# Interface mutations in a nanobody modelled against a SinR family protein

The target was a bacterial SinR family protein.

Target sequence: MGALLITYDLNKPGQNYEALYDKIKGLGSSWWHYLDSTWIVDTHLSPADTREQLRTVLDASDSLLILNITNDASDGWLEQDAWNWIKEHV

Starting nanobody, numbered sequentially along the chain: EVQLVESGGGVVQPGGSLRLSCAASGFTISSYNMYWYRQAAGIERELIAYILRDGSIIYVDSVKGRFTISRDNSENTMYLQMNSLRAEDTGLYYCARNNDISPFHRGYNPSEYHWGQGTLVTVSS

Predicted complex (target, then binder):
């Protein structure tokens, strides 16, 4: 089990994000979404497999980055529940 | 109560086939993401196939082209058709359901899977 950071830039106003969110939630056993365009998922999928799954819910104008962050150090300004999850899953 | 019951395991020669079933009760199988895992002796459970509630199907590389996941919503049952079996496919096979039932997309989901009891597959030469 590893942790993937998924971040995107969606370029079309009025786009229905529900399908994207539902897809991301299904990629692993747990998910984290405390920043508007950034998720962390706890998953066995590779970044490449994750990109292929998200292709069906994004369009050609959107940007997507996926990083494996398993066991990486982190810091920043987030609420405590967000940090508690990171500590447990990353 | 949520239950998952696997069946269809057995002993088979290399190159053979088996079809596993995962009968679900206490929930509608098509409303959840569903998973097949396997566990060889002394190793952690390994995810091998997904069927997501939107119908998307994902396989890990080690089983692509040999295994086929499906579901029958009228029987509330998920299946794994395993062809071209190899000795390394030997293990205990589990079905699992993701517990994420949240209607919200902000925050986090700490839920764990519901697991079946497993069905044993032995590929012996």
């Amino acid at each position: 089990m590893g942790a993937l950071l998924i971040t995107y830039d969606l370029n079309k106003p009025g786009q229905n994000y529900e399908a994207l969110y539902d897809k991301i939630k299904g990629l692993g056993s747990s998910w984290w979404h405390y920043l508007d365009s950034t998720w962390i998922v706890d998953t066995h999928l590779s970044p490449a497999d994750t990109r292929e799954q998200l292709r069906t819910v994004l369009d050609a104008s959107d940007s997507l980055l996926i990083l494996n962050i398993t066991n990486d150090a982190s810091d920043g300004w987030l609420e405590q529940d967000a940090w508690n999850w990171i500590k447990e899953h990353v | 109560e949520v239950q998952l019951v696997e069946s269809g395991g057995g002993v088979v020669q290399p190159g053979g086939s088996l079809r596993l079933s995962c009968a679900a009760s206490g929930f509608t199988i098509s409303s959840y993401n569903m998973y097949w895992y396997r566990q060889a002796a002394g190793i952690e459970r390994e995810l091998i196939a997904y069927i997501l509630r939107d119908g998307s199907i994902i396989y890990v590389d080690s089983v692509k082209g040999r295994f086929t996941i499906s579901r029958d919503n009228s029987e509330n049952t998920m299946y794994l058709q395993m062809n071209s079996l190899r000795a390394e496919d030997t293990g205990l096979y589990y079905c699992a359901r993701n517990n994420d039932i949240s209607p919200f997309h902000r925050g986090y989901n700490p839920s764990e899977y519901h697991w079946g009891q497993g069905t044993l597959v032995t590929v012996s030469s």

All structures were computed, and the outcomes reflect predicted interface scores, not measured affinities.

## 1. Asp100→Val + Asn109→Phe

Asp100→Val + Asn109→Phe, both in the binder's CDR3 loop, greatly reduced predicted binding relative to the starting design. Both original residues had packed and hydrogen-bonded with target Trp31, and Asn109 also made a backbone hydrogen bond to target Ser30. Hydrophobic replacements may have disturbed this pairing with a target strand, although no reliable pose was obtained.

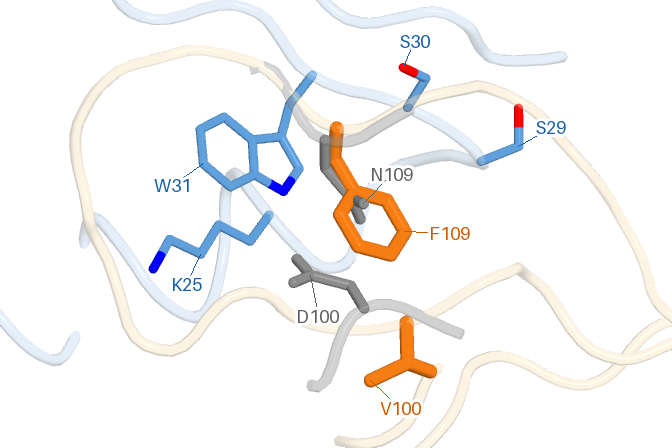
Asp100→Val + Asn109→Phe near target Ser30 and Trp31, with old side chains gray, new ones orange and target residues blue. Dashes in these pictures mark polar contacts in a single prediction; only those that persist from model to model count as bonds in the text.

## 2. Tyr35→Glu + Ile57→Val

The candidate carrying Tyr35→Glu + Ile57→Val was inferior by the score. In CDR1, Tyr35 had hydrogen-bonded to the backbone of target Gly26, whereas Ile57 in CDR2 only grazed target Gln53. A charged carboxylate may be costly to bury there, but the docking was too uncertain to tell.

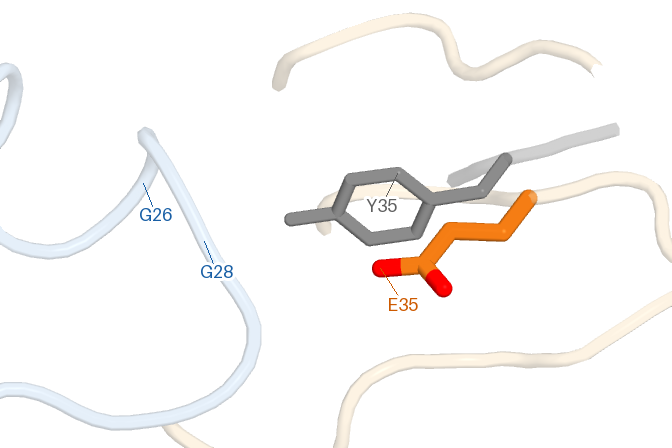
Tyr35→Glu beside target Gly26 and Gly28.

## 3. His105→Tyr + Tyr108→Phe

Predicted binding was reduced by His105→Tyr + Tyr108→Phe, leaving the starting design as the current lead. In CDR3, His105 had rested against target Tyr21 and made a backbone hydrogen bond to target His33, while Tyr108 lay against target Tyr34 and Trp85. The candidate could not be placed confidently, suggesting that ring size or polarity mattered beyond aromatic character.

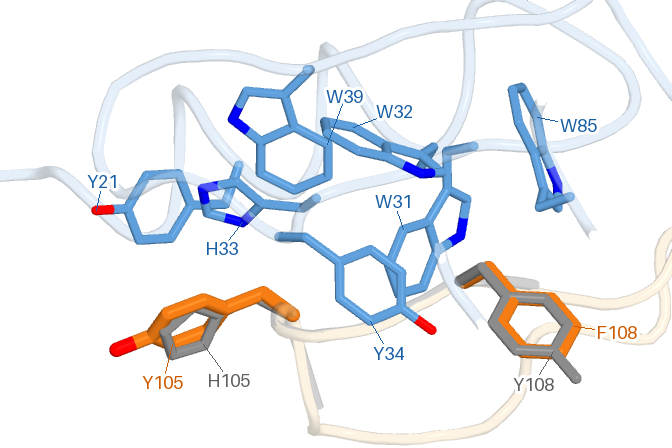
His105→Tyr + Tyr108→Phe among target Tyr21, His33, Tyr34 and Trp85.

## 4. Tyr35→Asn + Pro110→Thr

Tyr35→Asn + Pro110→Thr improved predicted binding, and this candidate became the current lead. Pro110 in CDR3 had only brushed target Ser30; threonine, which adds a hydroxyl and a backbone NH, packed there and hydrogen-bonded to target Ser30 and His89. Binder Ser111 also gained hydrogen bonding to the backbone of target Ser29. These gains probably outweighed the loss of Tyr35's bond to target Gly26 and of binder Arg53's salt bridge with target Asp22.

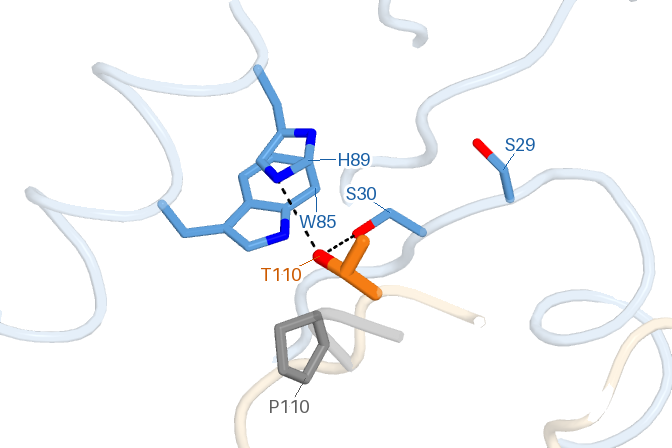
Pro110→Thr with target Ser29, Ser30 and His89.

## 5. Asp54→Ile + His105→Thr

With Asp54→Ile + His105→Thr, predicted binding was sharply reduced. Asp54 in CDR2 had formed a salt bridge with target Lys23, which isoleucine cannot do. In the current lead, His105 hydrogen-bonded to target Glu18 and Lys25 and packed against Tyr21, a reach that threonine probably lacked. Without a dependable pose, both explanations remained inferences.

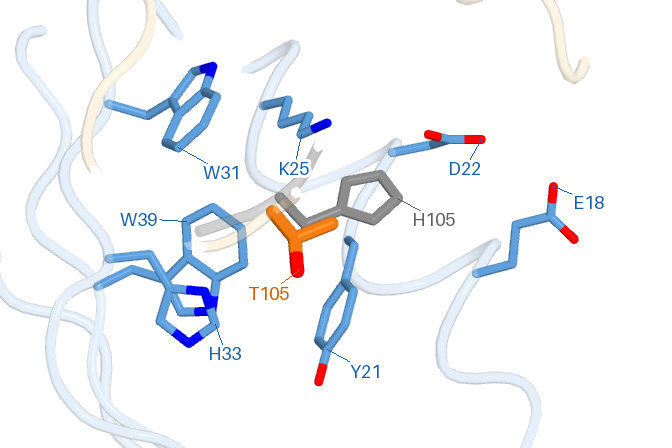
His105→Thr near target Glu18, Tyr21, Lys25 and His33.

## 6. Gly107→Leu + Thr110→Tyr

Gly107→Leu + Thr110→Tyr proved far inferior by the score. Gly107 in CDR3 had paired backbone to backbone with target His33, and Thr110 had hydrogen-bonded to target Ser30 and His89. Bulky side chains may have obstructed these close approaches, though the modelled complex was unreliable.

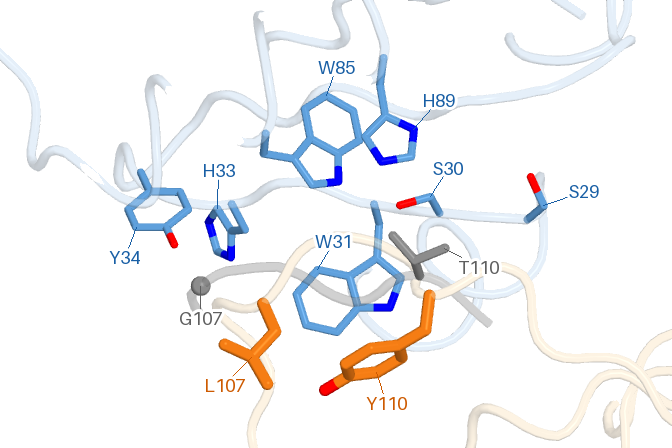
Gly107→Leu + Thr110→Tyr laid onto the earlier design's pose, with target Ser30, His33, Tyr34 and His89.

## 7. Pro103→Trp + Thr110→Tyr

A large reduction in predicted binding followed Pro103→Trp + Thr110→Tyr. Pro103 in CDR3 had made only marginal contact with target Lys25, but its rigid ring may have shaped the loop. Tyrosine may also have been too large to reproduce threonine's hydrogen bonds. No convincing pose emerged to distinguish these possibilities.

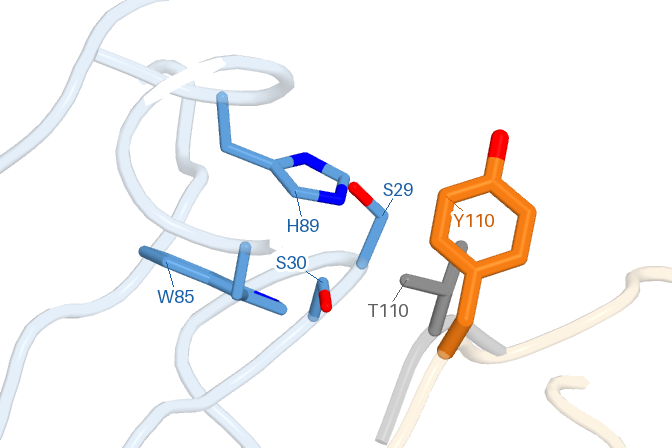
Thr110→Tyr beside target Ser30, Trp85 and His89.

## 8. Tyr108→Pro + Asn109→Tyr

Tyr108→Pro + Asn109→Tyr reduced predicted binding. Pro108 still lay against target Tyr34 and Trp85, and Tyr109 kept the backbone bonds to target Ser30 and Trp31. Binder Arg106, however, lost its hydrogen bond to the backbone of target His33. Proline's smaller surface or restricted geometry may have loosened the loop's fit.

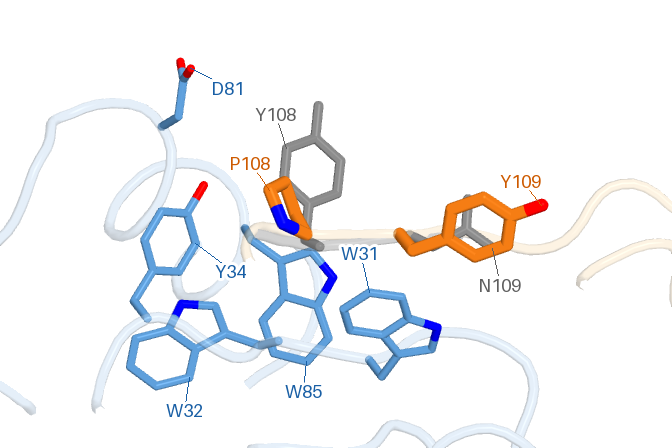
Tyr108→Pro + Asn109→Tyr with target Trp31, Tyr34 and Trp85.

## 9. Ile58→Thr + Gly107→Thr

By the score, Ile58→Thr + Gly107→Thr was far inferior to the current lead. Ile58 in CDR2 had packed against target Leu45 and Gln53, where threonine would offer less hydrophobic surface. At position 107, a branched side chain may have strained the backbone pairing with target His33. The binder's placement remained unresolved.

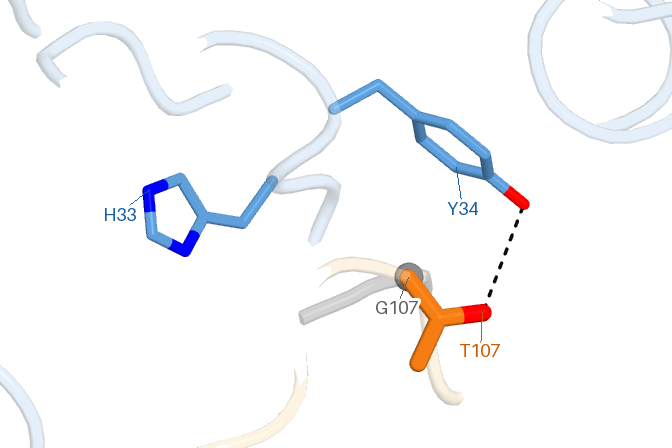
Gly107→Thr next to target His33 and Tyr34.

## 10. Arg53→Tyr + Gly107→Pro

Predicted binding was greatly reduced with Arg53→Tyr + Gly107→Pro. Arg53 in CDR2 had no persistent target contact in the current lead, whereas Gly107 bonded to the backbone of target His33. Proline lacks both glycine's amide hydrogen and its flexibility, making it a plausible cause, although no trustworthy pose supported this reading.

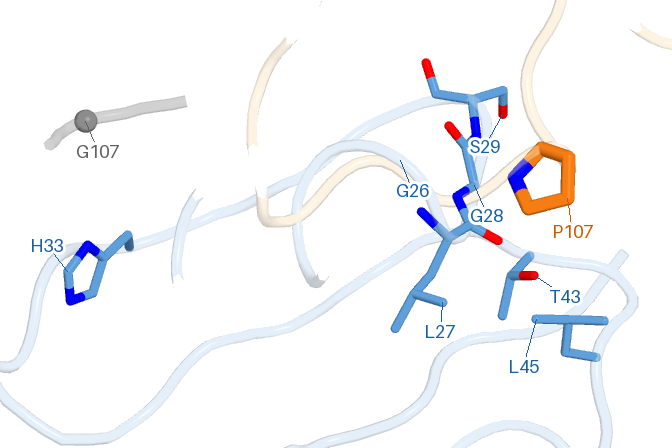
Gly107→Pro laid onto the earlier design's pose, with target residues including Ser29 and His33.

## 11. Ile58→Met + Tyr108→Arg

Ile58→Met + Tyr108→Arg gave a candidate inferior by the score. Met58 retained contact with target Leu45 and Gln53, while Arg108 stayed against target Tyr34 and Trp85 and added a salt bridge with Asp81. That charge pair apparently failed to compensate for other changes, perhaps the missing aromatic ring or binder Tyr50's lost hydrogen bond to the backbone of target Leu27.

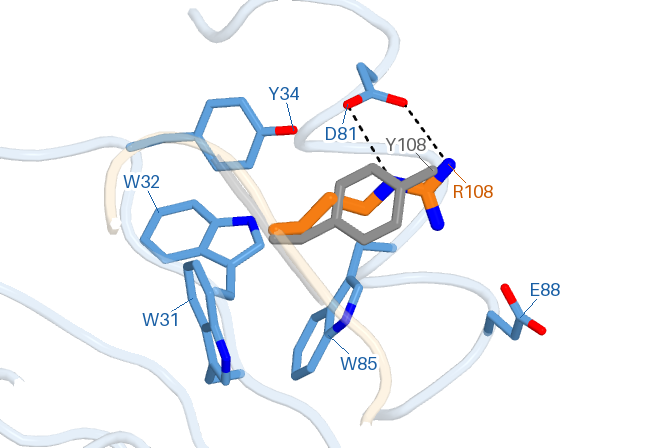
Tyr108→Arg among target Tyr34, Asp81 and Trp85.

## 12. Ser102→Gln + Tyr113→Ser

The CDR3 mutations Ser102→Gln + Tyr113→Ser reduced predicted binding. Position 102 lost its backbone hydrogen bond to target Lys25, and position 113 no longer reached target Ser29. Binder Thr110 also stopped packing against target Ser30, and Ser111 lost a bond to target Ser29. Together, these losses probably outweighed the restored salt bridge between binder Arg53 and target Asp22.

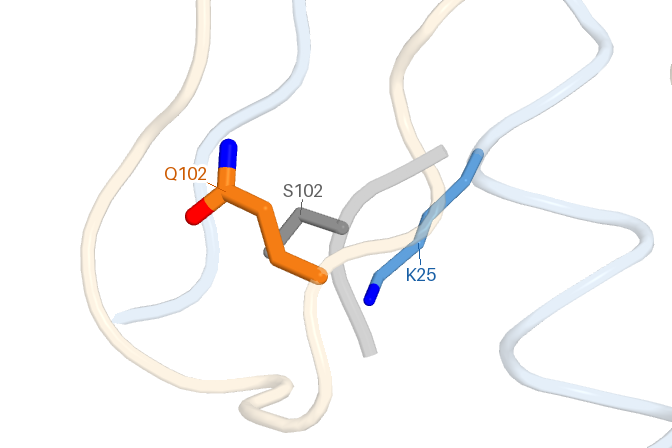
Ser102→Gln beside target Lys25.

## 13. Asn35→Tyr + Tyr113→Asn

Predicted binding was greatly improved by Asn35→Tyr + Tyr113→Asn, and both mutations were carried forward. The restored Tyr35 hydrogen-bonded to the backbone of target Gly26, which the shorter asparagine had not reached. Binder Tyr37 and Tyr50 gained hydrogen bonds to target Ser29 and Thr43, respectively, and framework Leu47 exchanged target His44 for Gly28. Because Asn113 gave up the packing against target Ser29, Tyr35 offered the more visible explanation, but neither mutation was tested alone.

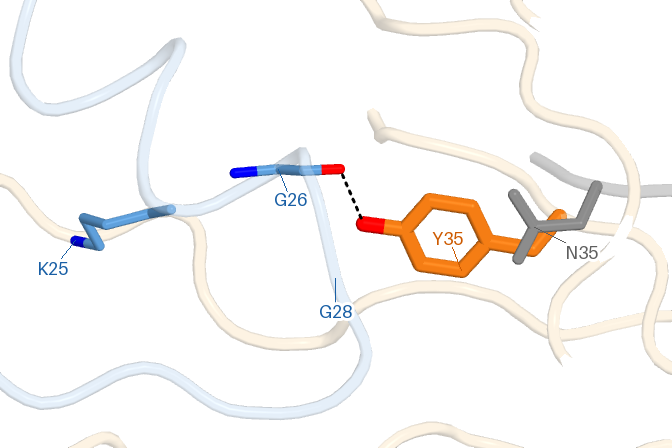
Asn35→Tyr near target Lys25, Gly26 and Gly28.

## 14. Asn33→Tyr + Tyr50→Met

Asn33→Tyr + Tyr50→Met was inferior by the score. Tyr33 in CDR1 gained hydrogen bonding to target Asp22 and packed along Asp22, Lys25 and Gly26. Met50 in CDR2 preserved the hydrophobic contact with target Leu27 and Leu45 but, lacking a hydroxyl, lost the bonds to target Thr43 and the Leu27 backbone. That polar anchoring may have been worth more than the added surface.

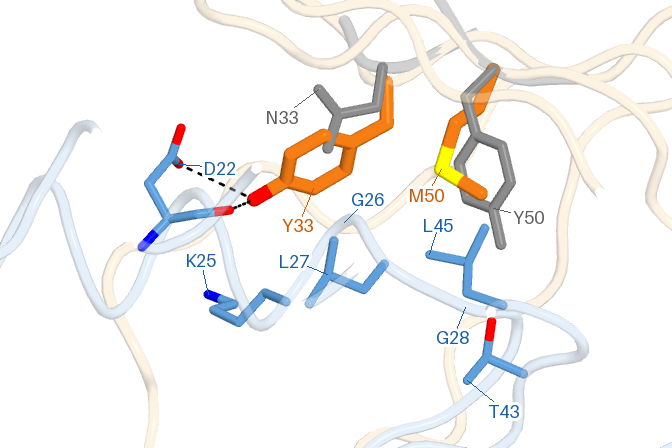
Asn33→Tyr + Tyr50→Met with target Asp22, Leu27, Thr43 and Leu45.

## 15. Tyr108→His + Ser111→Pro

Tyr108→His + Ser111→Pro was superior by the score and became the current lead. Histidine kept a flat ring against target Tyr34 and Trp85 while adding a hydrogen bond to Tyr34 and contact with Asp81. Pro111 only skimmed the target but may have stiffened CDR3, where Thr110 regained its packing against target Ser30. Either effect could have offset binder Tyr37's lost bond to target Ser29.

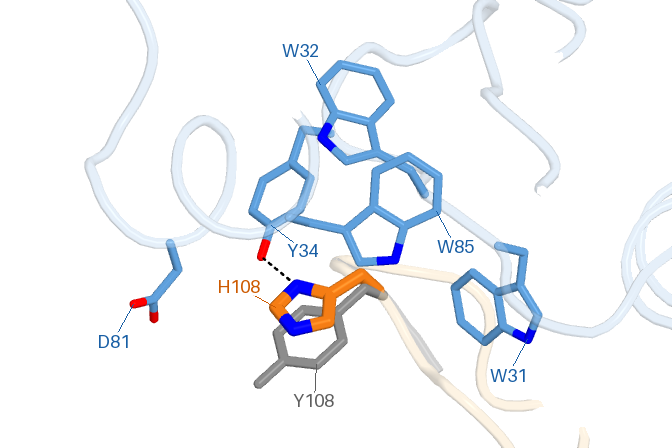
Tyr108→His among target Tyr34, Asp81 and Trp85.

## 16. Leu52→Trp + Asn109→Thr

Leu52→Trp + Asn109→Thr strongly reduced predicted binding. Leu52 in CDR2 had scarcely met the target, whereas tryptophan hydrogen-bonded to the backbone of target Asp22 and Lys23 and packed broadly against that helix. Thr109 preserved asparagine's contacts with target Ser30 and Trp31. The contacts therefore did not explain the outcome.

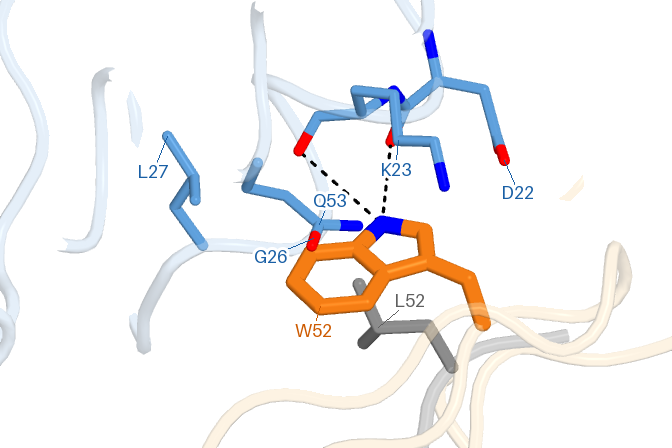
Leu52→Trp beside target Asp22, Lys23, Gly26 and Leu27.

## 17. Tyr50→Asn + Thr110→Arg

The candidate with Tyr50→Asn + Thr110→Arg was far inferior by the score. Asn50 bonded to the backbone of target Gly26 but abandoned tyrosine's contacts with target Leu27, Thr43 and Leu45, and binder Tyr35 lost its own bond to Gly26. Arg110 found no stable partner in place of target Ser30. Two separate parts of the interface thus appeared to loosen together.

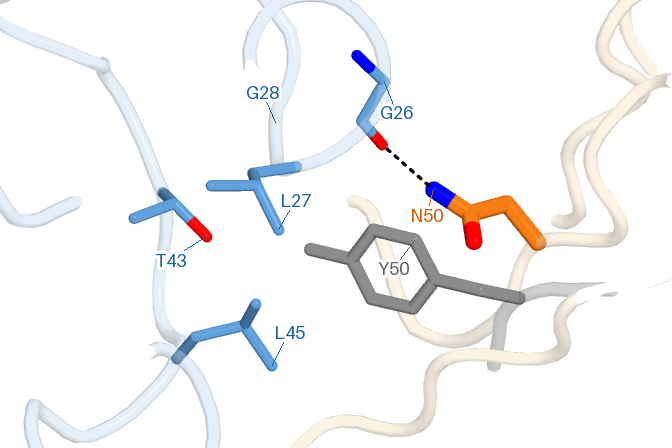
Tyr50→Asn near target Gly26, Leu27, Thr43 and Leu45.

## 18. Phe104→Ala + Gly107→His

Predicted binding was reduced after Phe104→Ala + Gly107→His. Phe104 in CDR3 had packed against target Trp31 and made a backbone hydrogen bond to Lys25; alanine did neither. His107 kept the backbone pairing with target His33 and added contact with Tyr34, so a side chain could fit here. The missing phenyl ring may have been responsible, although a cost of replacing glycine could not be excluded.

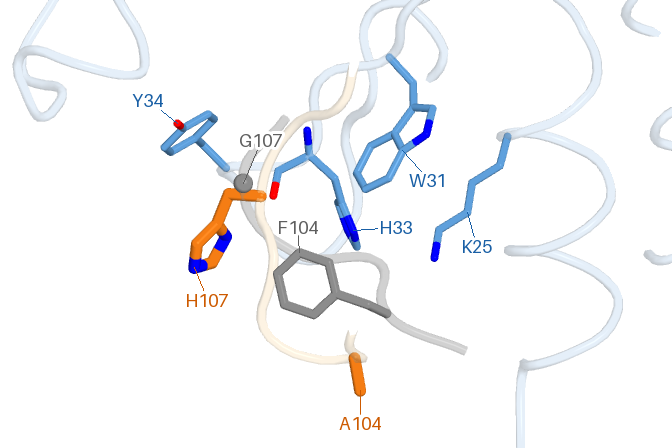
Phe104→Ala + Gly107→His with target Lys25, Trp31, His33 and Tyr34.

## 19. Ile58→Trp + Arg106→Thr

Ile58→Trp + Arg106→Thr greatly reduced predicted binding. Arg106 in CDR3 had lain against target His33 and formed a salt bridge with Asp36, whereas the short, neutral threonine met only target Tyr34. Trp58 kept target Leu45 but lost Gln53. The binder shifted, perhaps through added bulk or the missing charge, and its Tyr50 parted from target Leu27 and Thr43.

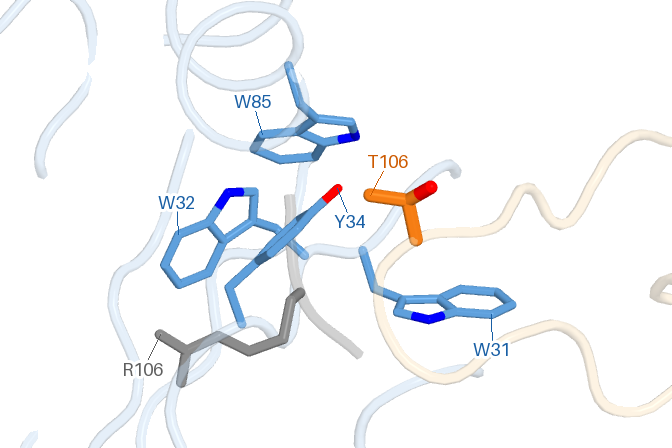
Arg106→Thr near target Trp31, Trp32 and Tyr34, with the old binder laid onto the new pose.

## The final design and the target's preferences

Candidate 15 was the best overall, far superior to the start by the score and with a confidently predicted interface. It differed from the start by Tyr108→His + Pro110→Thr + Ser111→Pro + Tyr113→Asn.

Final sequence: EVQLVESGGGVVQPGGSLRLSCAASGFTISSYNMYWYRQAAGIERELIAYILRDGSIIYVDSVKGRFTISRDNSENTMYLQMNSLRAEDTGLYYCARNNDISPFHRGHNTPENHWGQGTLVTVSS

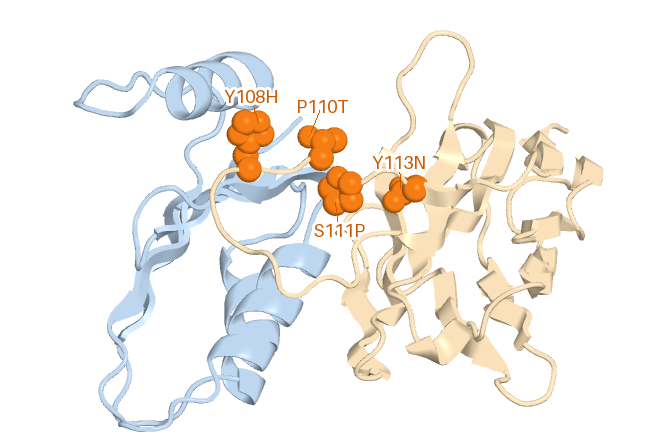
The final complex, with the target pale blue, the binder pale orange and side chains differing from the start as orange spheres.

The predictions favored a CDR3 that followed target residues Ser30 to Tyr34, held by backbone hydrogen bonds from His105, Gly107 and Asn109. Around this pairing they favored rings against the target's aromatic residues: Phe104 on Trp31, His105 on Tyr21 and Trp39, and His108 on Tyr34 and Trp85. A small hydroxyl-bearing residue, threonine, suited position 110 opposite target Ser30.

Outside CDR3, the preferred design used tyrosines at 35 and 50 to reach the target backbone at Gly26 and Leu27, and a medium-sized hydrophobic residue, Ile58, against target Leu45. Binder Arg53, Asp54, Lys64, Asp100 and Arg106 complemented the charges of target Asp22, Lys23, Asp49, Lys25 and Asp36, respectively.

The predictions disfavored candidates that replaced Gly107, His105, Asn109, Tyr50 or Ile58, or put a large side chain at 110, although paired mutations left each individual attribution tentative. Extra contacts from larger residues did not ensure improved predicted binding; the favored binder preserved its backbone pairing and matched each side chain to the local shape and polarity of the target.